The target is an SGNH hydrolase-type esterase domain-containing protein from a Chitinophagia bacterium.

Target sequence: MYADDVIFRYQPKQIVIYCGENDLAGSDLVTADSVLHRFKTLFFMIREKLPTTPVLYLSMKPSPSRRKYLPLIEAGNQKIKAFLTTQRQGYFLDVYTAMLTPQGTIRGDIFTADSLHMNKKGYALWQPLLEPLLHL

Starting minibinder sequence: MYHVYVYRAATGTLILLRYDDDTAEAIIRRLRRRYSNVVDTDDRTTVTFPNGDFIRVARARRR

A model of the two together, with the target as the first chain:
């Protein structure tokens, strides 16, 4: 596996994972439980080789082009968050809430014209949330 | 300062790995030895695989 050349051969100080959003948007058959199951598979594969390395999951984000999947995204985030509370050195970072206005709508100004990928302003929003956790 | 990104195209999974500079440079050297399709730019070294997966080492540059 290509990732073996960089993940498991060398001892990373921290692992940050973003996954699930493309799965939910890519197939009607994918559920919040499917996303949880895939994350658990990846998490335990990591633990087999790196039992103490901090693993941080970044919550799936509220992308405007994927607005119809938000209930599934919210459910998947909650399931992964609950799972990680039971794991040592597994952490959940909520970027979803920070990307909403106070009224609960998606912040449009933090996405590029494709309404899916974040611009610099969006990454600047994530940085203060990530910074404390990158020093674990 | 370097971050290593691993992207899995089949699942859309992005993994960010934090390494010290010596380890990141060792990774770059390994990628160059192992793969013929390494692309270097000013601030990154990237290997892209036929299935759309990629490995990227983003090198710090001074401004």
């Amino acid at each position: 596996m290509y990732a073996d050349d960089v993940i498991f051969r060398y001892q990373p100080k921290q692992i940050v994972i973003y996954c699930g959003e493309n799965d939910l948007a890519g197939s009607d058959l994918v559920t919040a439980d499917s996303v949880l199951h895939r994350f658990k598979t990846l998490f335990f594969m990591i633990r087999e080789k790196l039992p103490t390395t901090p693993v941080l999951y970044l919550s799936m984000k509220p992308s405007p082009s994927r607005r119809k999947y938000l209930p599934l995204i919210e459910a998947g985030n909650q399931k992964i968050k609950a799972f990680l509370t039971t794991q040592r050195q597994g952490y959940f970072l909520d970027v979803y809430t920070a990307m909403l206005t106070p009224q609960g709508t998606i912040r449009g100004d933090i996405f590029t014209a494709d309404s899916l990928h974040m611009n610099k302003k969006g990454y600047a929003l994530w940085q203060p949330l990530l910074e404390p956790l990158l020093h674990l | 300062m370097y971050h290593v990104y691993v992207y899995r195209a089949a699942t859309g999974t992005l993994i960010l790995l934090r390494y010290d500079d010596d380890t990141a440079e060792a990774i770059i050297r390994r990628l160059r030895r192992r793969y013929s399709n390494v692309v270097d730019t000013d601030d990154r070294t990237t290997v892209t695989f036929p299935n759309g997966d990629f490995i990227r080492v983003a090198r710090a540059r001074r401004r």

Every structure here is generated by a model, and every effect on binding is predicted from those structures rather than measured.

## Variant 1: V4→S, F49→N, D53→E

We compare each variant with the best design so far, the reference, which for now is the starting binder. We begin with three swaps on its strands: V4→S, F49→N and D53→E. Binder V4 rests against target V6, while binder F49 and D53 lie against target Y2.

This variant's predicted affinity sinks far below the reference. No reliable bound arrangement emerges, so we have no new contacts to inspect. Making two hydrophobic side chains polar may spoil the surface that receives the target's first helix, but we cannot blame any one swap.

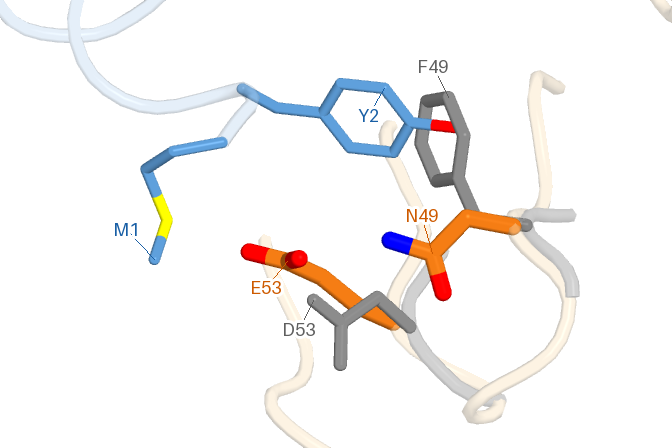
D53→E and F49→N beside target M1 and Y2, with old side chains in gray, new ones in orange and target residues in blue. In every panel, a dashed line is a polar contact in that particular model; a bond that most other predictions lack is treated as absent in the text.

## Variant 2: R8→N

Next comes a single swap, R8→N, on the binder's first strand. The arginine makes no lasting contact with the target.

Predicted affinity is maintained, and we keep the reference. Asparagine finds no steady partner either, which suggests that this pose makes little use of the arginine's length or charge.

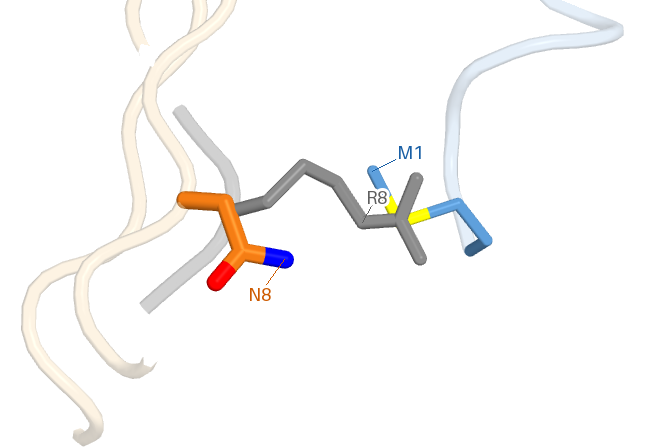
R8→N, shown with target M1.

## Variant 3: R18→K, R30→V, D53→R

Now take R18→K, R30→V and D53→R together. Binder R18, on the second strand, pairs its backbone with target K13 and Q14, lies against Q14, and hydrogen bonds to the backbone of target L134. Binder R30, in the helix, forms a salt bridge with target D5 and leans on target R9 and Y10. Binder D53 touches target Y2.

Modelled affinity after these swaps stands below that of the reference. The pose shifts. Binder K18 keeps the backbone pairing but loses target L134, binder V30 touches only target V6, and binder R53 and R8 form salt bridges with target D4. The new charge pairs apparently fail to repay what is lost, though the three effects cannot be separated.

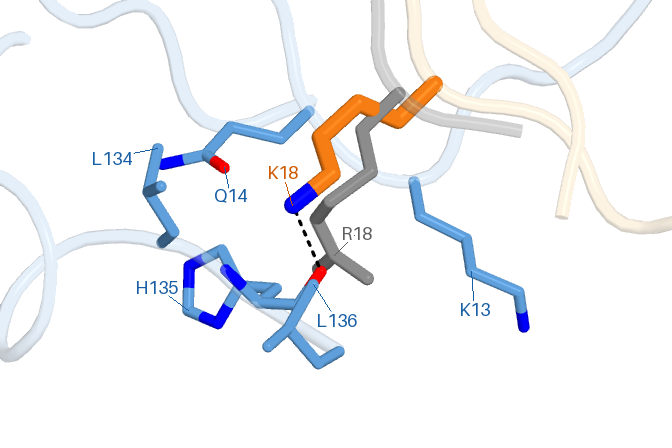
R18→K among target K13, Q14, L134, H135 and L136.

## Variant 4: D20→E, F49→L, I55→Q

Here the swaps are D20→E, F49→L and I55→Q. Binder D20, in a loop, just grazes target K13. On the binder's strands, F49 and I55 both meet target Y2, and I55 also meets target V6.

The prediction shows no real departure from the reference, which stays. The binder sits differently, however: its E20 forms a salt bridge with target R66, and its L49 and Q55 have no steady partners. The new arrangement may compensate for the lost packing, so we cannot conclude that the original pose tolerates these swaps.

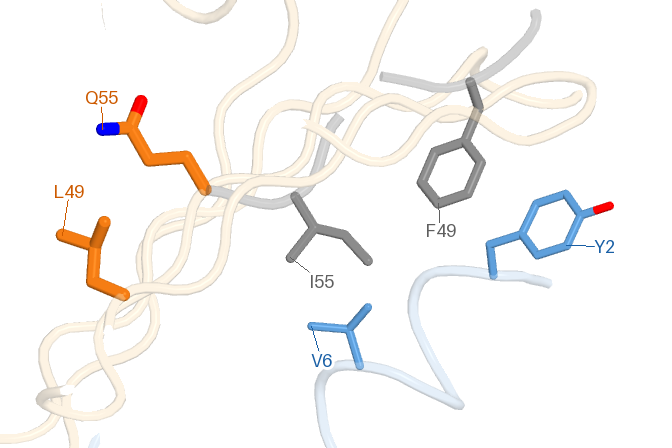
I55→Q and F49→L with target Y2 and V6.

## Variant 5: R8→Q

We return to the first strand with R8→Q, again replacing an arginine that has no regular partner on the target.

In sum, the predicted change is neutral, and we leave it behind. Glutamine also stays unengaged, and the contact between binder V4 and target V6 drops away at no evident cost. Both amides now suggest that the charge at position 8 is dispensable.

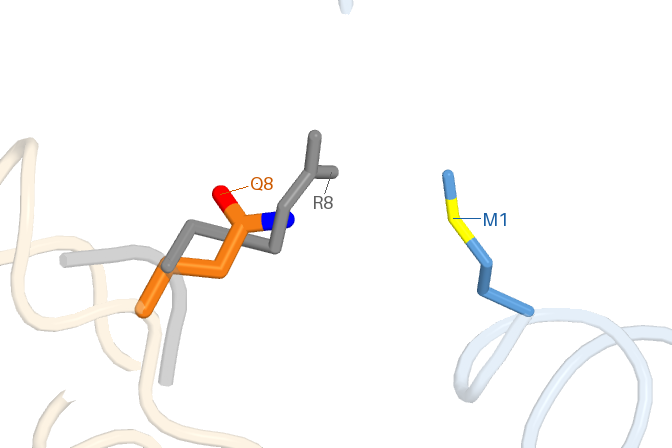
R8→Q, shown with target M1.

## Variant 6: R18→M

With R18→M, we change only the binder arginine that runs alongside target K13 and Q14 and reaches the backbone of target L134.

Applied to this binder, the swap is predicted to be neutral for binding, so arginine stays. Methionine preserves the backbone pairing and the packing against target Q14, but gives up the hydrogen bond to L134. A long, flexible side chain seems sufficient here, even without a charge.

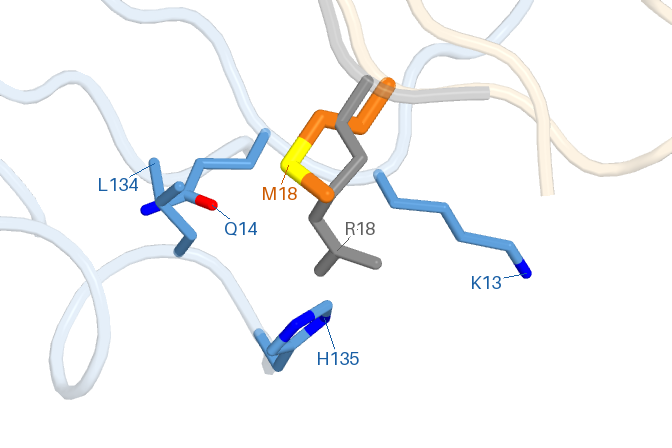
R18→M beside target K13, Q14, L134 and H135.

## Variant 7: R34→N

Over on the binder's helix, we have R34→N. This arginine lies against target D5 and forms a salt bridge with it, but also sits near the positive charge of target R9.

The variant's predicted affinity stays about level with the reference, which we retain. The shorter asparagine only brushes target D5. Losing an attraction and relieving a repulsion may roughly cancel.

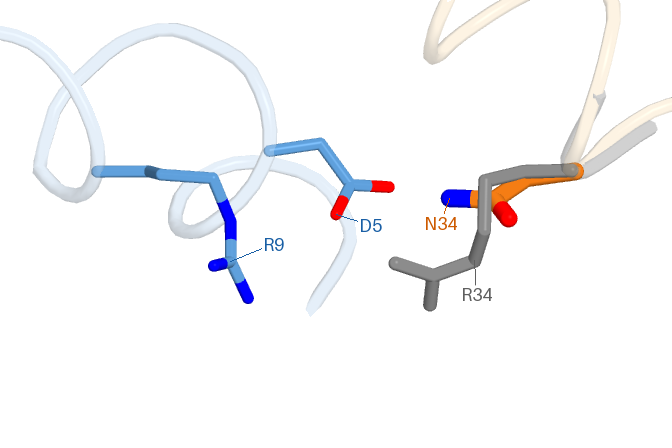
R34→N with target D5 and R9.

## Variant 8: T11→Q, I15→F, R63→Q

Consider T11→Q, I15→F and R63→Q. Binder T11, in a loop, makes glancing contact with target N22, D23 and R38. Binder I15, on the second strand, rests on target L42, and the binder's terminal R63 has no steady contact.

Following these swaps, computed affinity increases, and we carry all three forward in a new reference. Binder F15 keeps target L42 and also reaches target I7 and I17. Binder Q11 only grazes target D23, Q63 stays free, and binder V4 and L17 lose touch with target V6. The likeliest explanation is that the larger ring fills a hydrophobic patch better, although that swap is not tested alone.

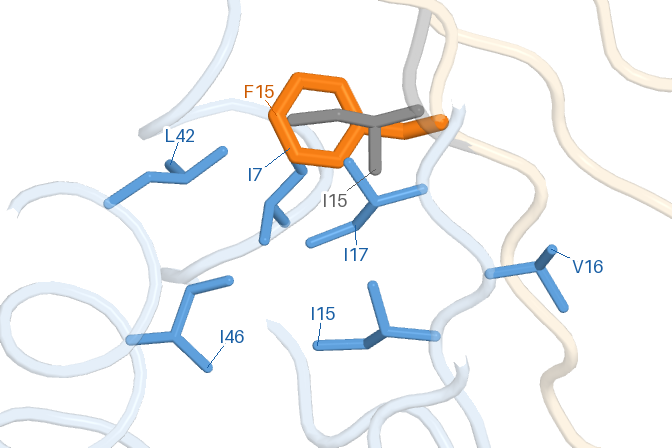
I15→F among target I7, I15, V16, I17, L42 and I46.

## Variant 9: Y19→E

Further along the second strand comes Y19→E. The binder's tyrosine hydrogen bonds to the backbone of target V6 and nestles against target V6, Y10, Q11 and P12.

Expected affinity stands level with that of the reference, so we keep tyrosine. Glutamate holds on to target P12 alone, while binder L17 regains target V6. The contacts do not readily explain why so much can be lost so cheaply.

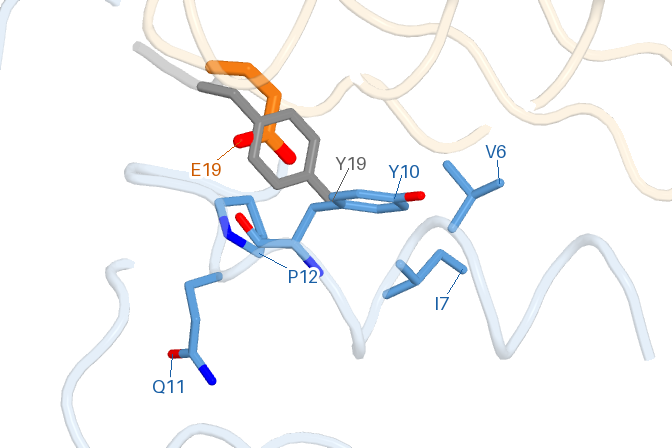
Y19→E with target V6, I7, Y10, Q11 and P12.

## Variant 10: L14→A, F15→Q, F49→P

This variant combines L14→A, F15→Q and F49→P. Binder L14 pairs its backbone with target Y18, binder F15 sits among target I7, I17 and L42, and binder F49 meets target Y2.

The prediction is a steep decline from the reference. Binder A14 keeps the backbone bond, but Q15 only skims the hydrophobic patch and P49 loses target Y2. The salt bridge from binder R30 to target D5 also goes, as does the bond from binder Y19 to target V6. A polar amide probably suits the patch poorly, and proline, lacking a backbone NH, may disrupt its strand. Any of the swaps could contribute.

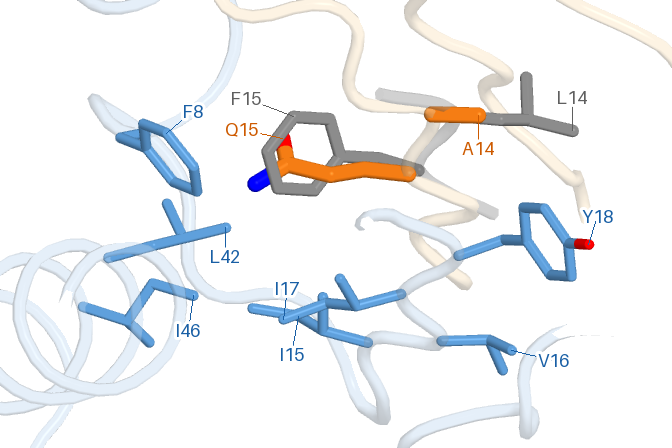
F15→Q and L14→A with target residues including V16, I17, Y18 and L42.

## Variant 11: D20→G, A26→L, D53→E

Now we make D20→G, A26→L and D53→E. The binder's loop residue D20 lightly touches target K13, its helix residue A26 lightly touches target Y10, and its D53 lies against target Y2.

Overall, this is predicted to be a neutral change, and the reference holds. Binder G20 and L26 remain marginal, and E53 lets go of target Y2. Meanwhile binder M1 meets target K13 and binder L17 meets target V6, so small gains may offset a small loss.

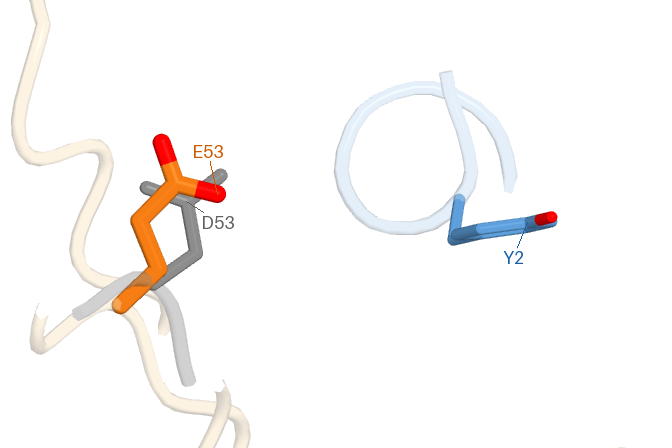
D53→E, shown with target Y2.

## Variant 12: E25→F

The swap E25→F puts an aromatic ring on the binder's helix, replacing a glutamate that has no lasting contact with the target.

This swap is predicted to benefit binding, and F25 joins the reference. Yet the phenylalanine has no lasting target contact either. Binder L17 does regain target V6, but we have also seen that in variants with no predicted gain. The contacts leave this result unexplained, and an indirect effect on the helix is only a possibility.

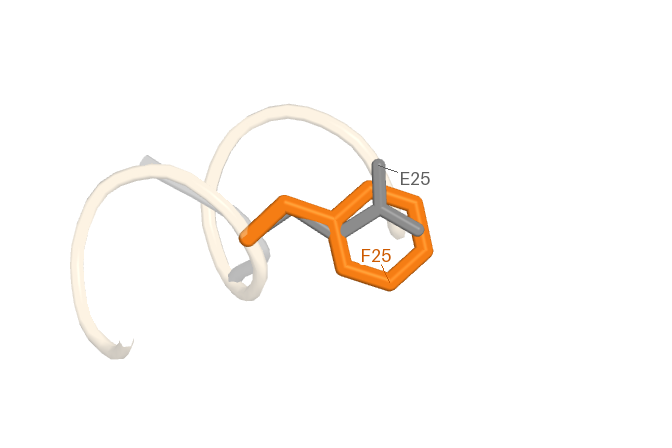
E25→F, with no target residue near enough to be drawn.

## Variant 13: Y19→W

Back on the second strand, we have Y19→W. In the current reference, this tyrosine bonds to the backbone of target V6 and lies against target Y10, Q11 and P12.

The variant's modelled affinity falls far below the reference. Tryptophan actually touches more of the target, packing against V6 and I7 as well as Y10, Q11 and P12, but it loses the hydrogen bond. Glutamate loses that bond too without a penalty, so the more plausible problem is accommodating the bulky double ring.

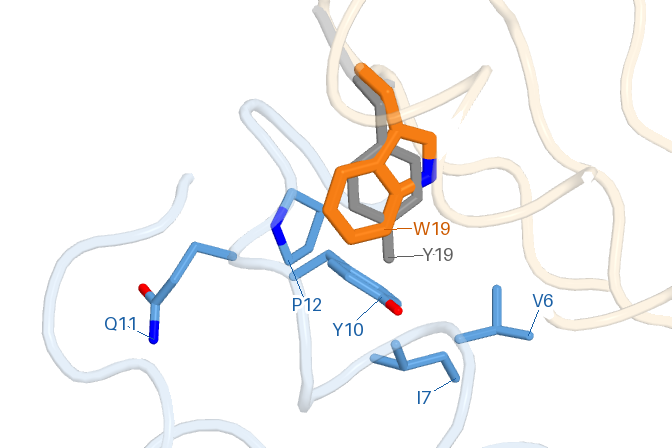
Y19→W among target V6, I7, Y10, Q11 and P12.

## Variant 14: Y19→E alongside F25

We revisit Y19→E, now in a binder carrying F25. The swap removes the same tyrosine from its place beside target V6, Y10, Q11 and P12.

Predicted affinity is maintained relative to the reference, which stays. Glutamate again touches only target P12. Elsewhere, binder V6 picks up target A3, and binder I55 loses target V6. Position 19 appears to accept a smaller side chain more easily than a larger one.

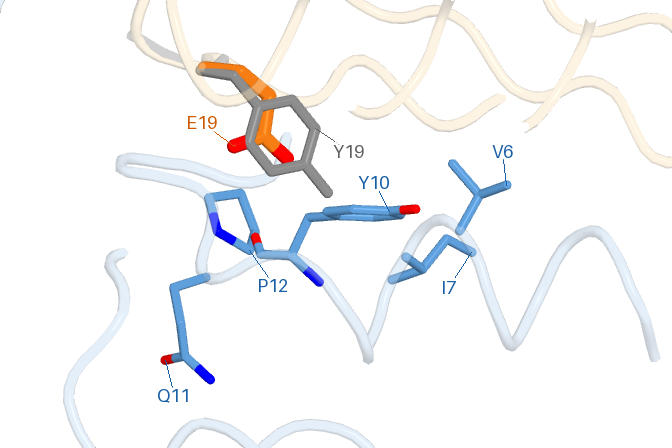
Y19→E beside target V6, I7, Y10, Q11 and P12.

## Variant 15: L14→I, D53→E, R61→I

Here we combine L14→I, D53→E and R61→I. Binder L14 shares a backbone hydrogen bond with target Y18. Binder D53 now both touches and hydrogen bonds to target Y2, and binder R61, in a loop, grazes target Q127.

Computed affinity after these swaps stands below that of the reference. Binder I14 keeps the backbone bond, E53 scarcely reaches target Y2, and I61 has no steady partner. Binder V6 trades target V6 for A3. Losing the bond to Y2 may matter, but D53→E also appears in a neutral combination, so the cause remains uncertain.

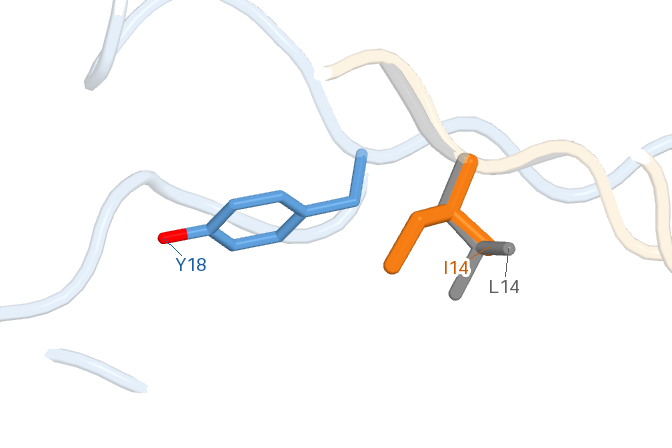
L14→I beside target Y18.

## Variant 16: D20→P

With D20→P, we place a rigid residue in the loop after the binder's second strand, where aspartate makes only faint contact with target K13.

The prediction registers little departure from the reference, so aspartate stays. Proline settles against target K13, and binder L17 gains target P12. This loop position seems permissive, since glutamate and glycine also appear here in neutral variants.

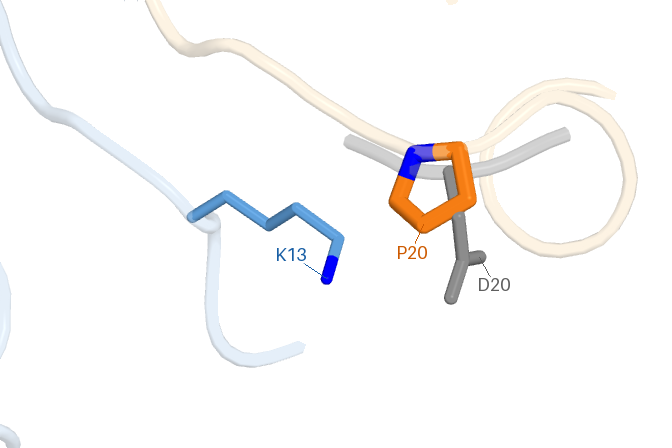
D20→P beside target K13.

## Variant 17: R18→Y

Next is R18→Y. Besides pairing its backbone with target K13 and Q14, the reference's arginine lies against target Q14 and L134, hydrogen bonding to Q14 and to the backbone of L134.

The predicted result is a large setback. Tyrosine retains the backbone pairing and the packing, but neither additional hydrogen bond. Recall that methionine gives up the L134 bond without harm in an earlier background. That suggests the rigid ring is part of the trouble, fitting poorly where a flexible chain can adapt.

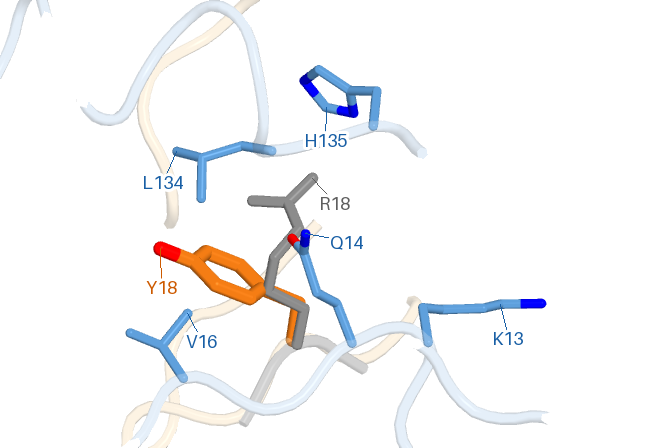
R18→Y with target K13, Q14, V16, L134 and H135.

## Variant 18: F15→T, R18→V, Y19→A

The swaps F15→T, R18→V and Y19→A all shorten side chains on the binder's second strand. F15 contacts target I7, I17 and L42; R18 contacts target K13, Q14 and L134; and Y19 contacts target V6 and the loop from Y10 to P12.

Together they are predicted to be very detrimental to binding. The binder adopts another pose, with its T15 on target V16, its V18 against target C19 and backbone-paired with Y18, and its A19 just reaching target N22. Trimming these side chains together probably removes the packing that holds the strand in register, though we cannot apportion the loss.

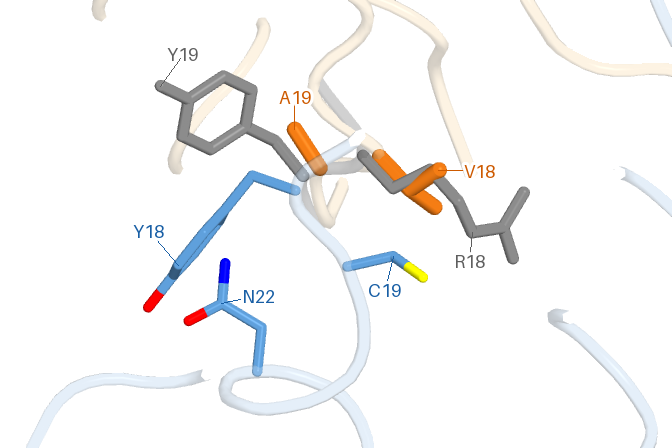
R18→V and Y19→A with target Y18, C19 and N22, the old binder laid onto the new pose.

## What this target wants

The best design overall is variant 12, which carries T11→Q, I15→F, E25→F and R63→Q. It is predicted to bind far better than the start, and its interface is modelled with confidence.

Final sequence: MYHVYVYRAAQGTLFLLRYDDDTAFAIIRRLRRRYSNVVDTDDRTTVTFPNGDFIRVARARRQ

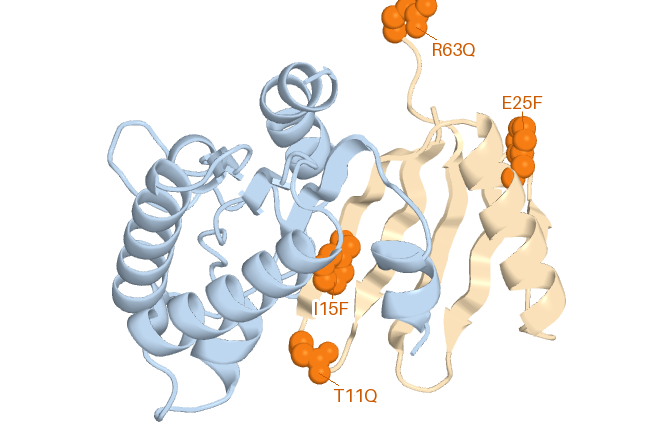
The whole final complex, with the target in pale blue, the binder in pale orange and the side chains that differ from the start as orange spheres.

The predictions favor a binder that pairs a strand with the target's own. The backbones of binder L14, L16 and R18 bond to target Y18, V16, Q14 and K13. Along that strand, hydrophobic side chains supply the packing: phenylalanine at binder position 15 meets target I7, I17 and L42, and binder L17 meets target V6, I7 and I15. At binder position 18, they favor a long, flexible chain such as arginine or methionine. Position 19 accepts tyrosine or glutamate.

Around that strand, the favored design covers the target's first helix and the following loop. Binder F49, D53 and I55 surround target Y2, and binder V4 and V6 meet target V6, making a mostly hydrophobic surface. Binder T23, I27 and R30 lie against target Y10, while binder R30 and R34 form salt bridges with target D5, though the one from R34 appears dispensable. Binder positions 8 and 20 look tolerant, and phenylalanine is favored at 25 for reasons the contacts do not reveal.

As for what to avoid, the predictions argue against tyrosine at binder position 18 and tryptophan at 19. With less certainty, because the swaps come in groups, they also argue against polar residues at 15, asparagine or proline at 49, and shortening several side chains of the pairing strand at once.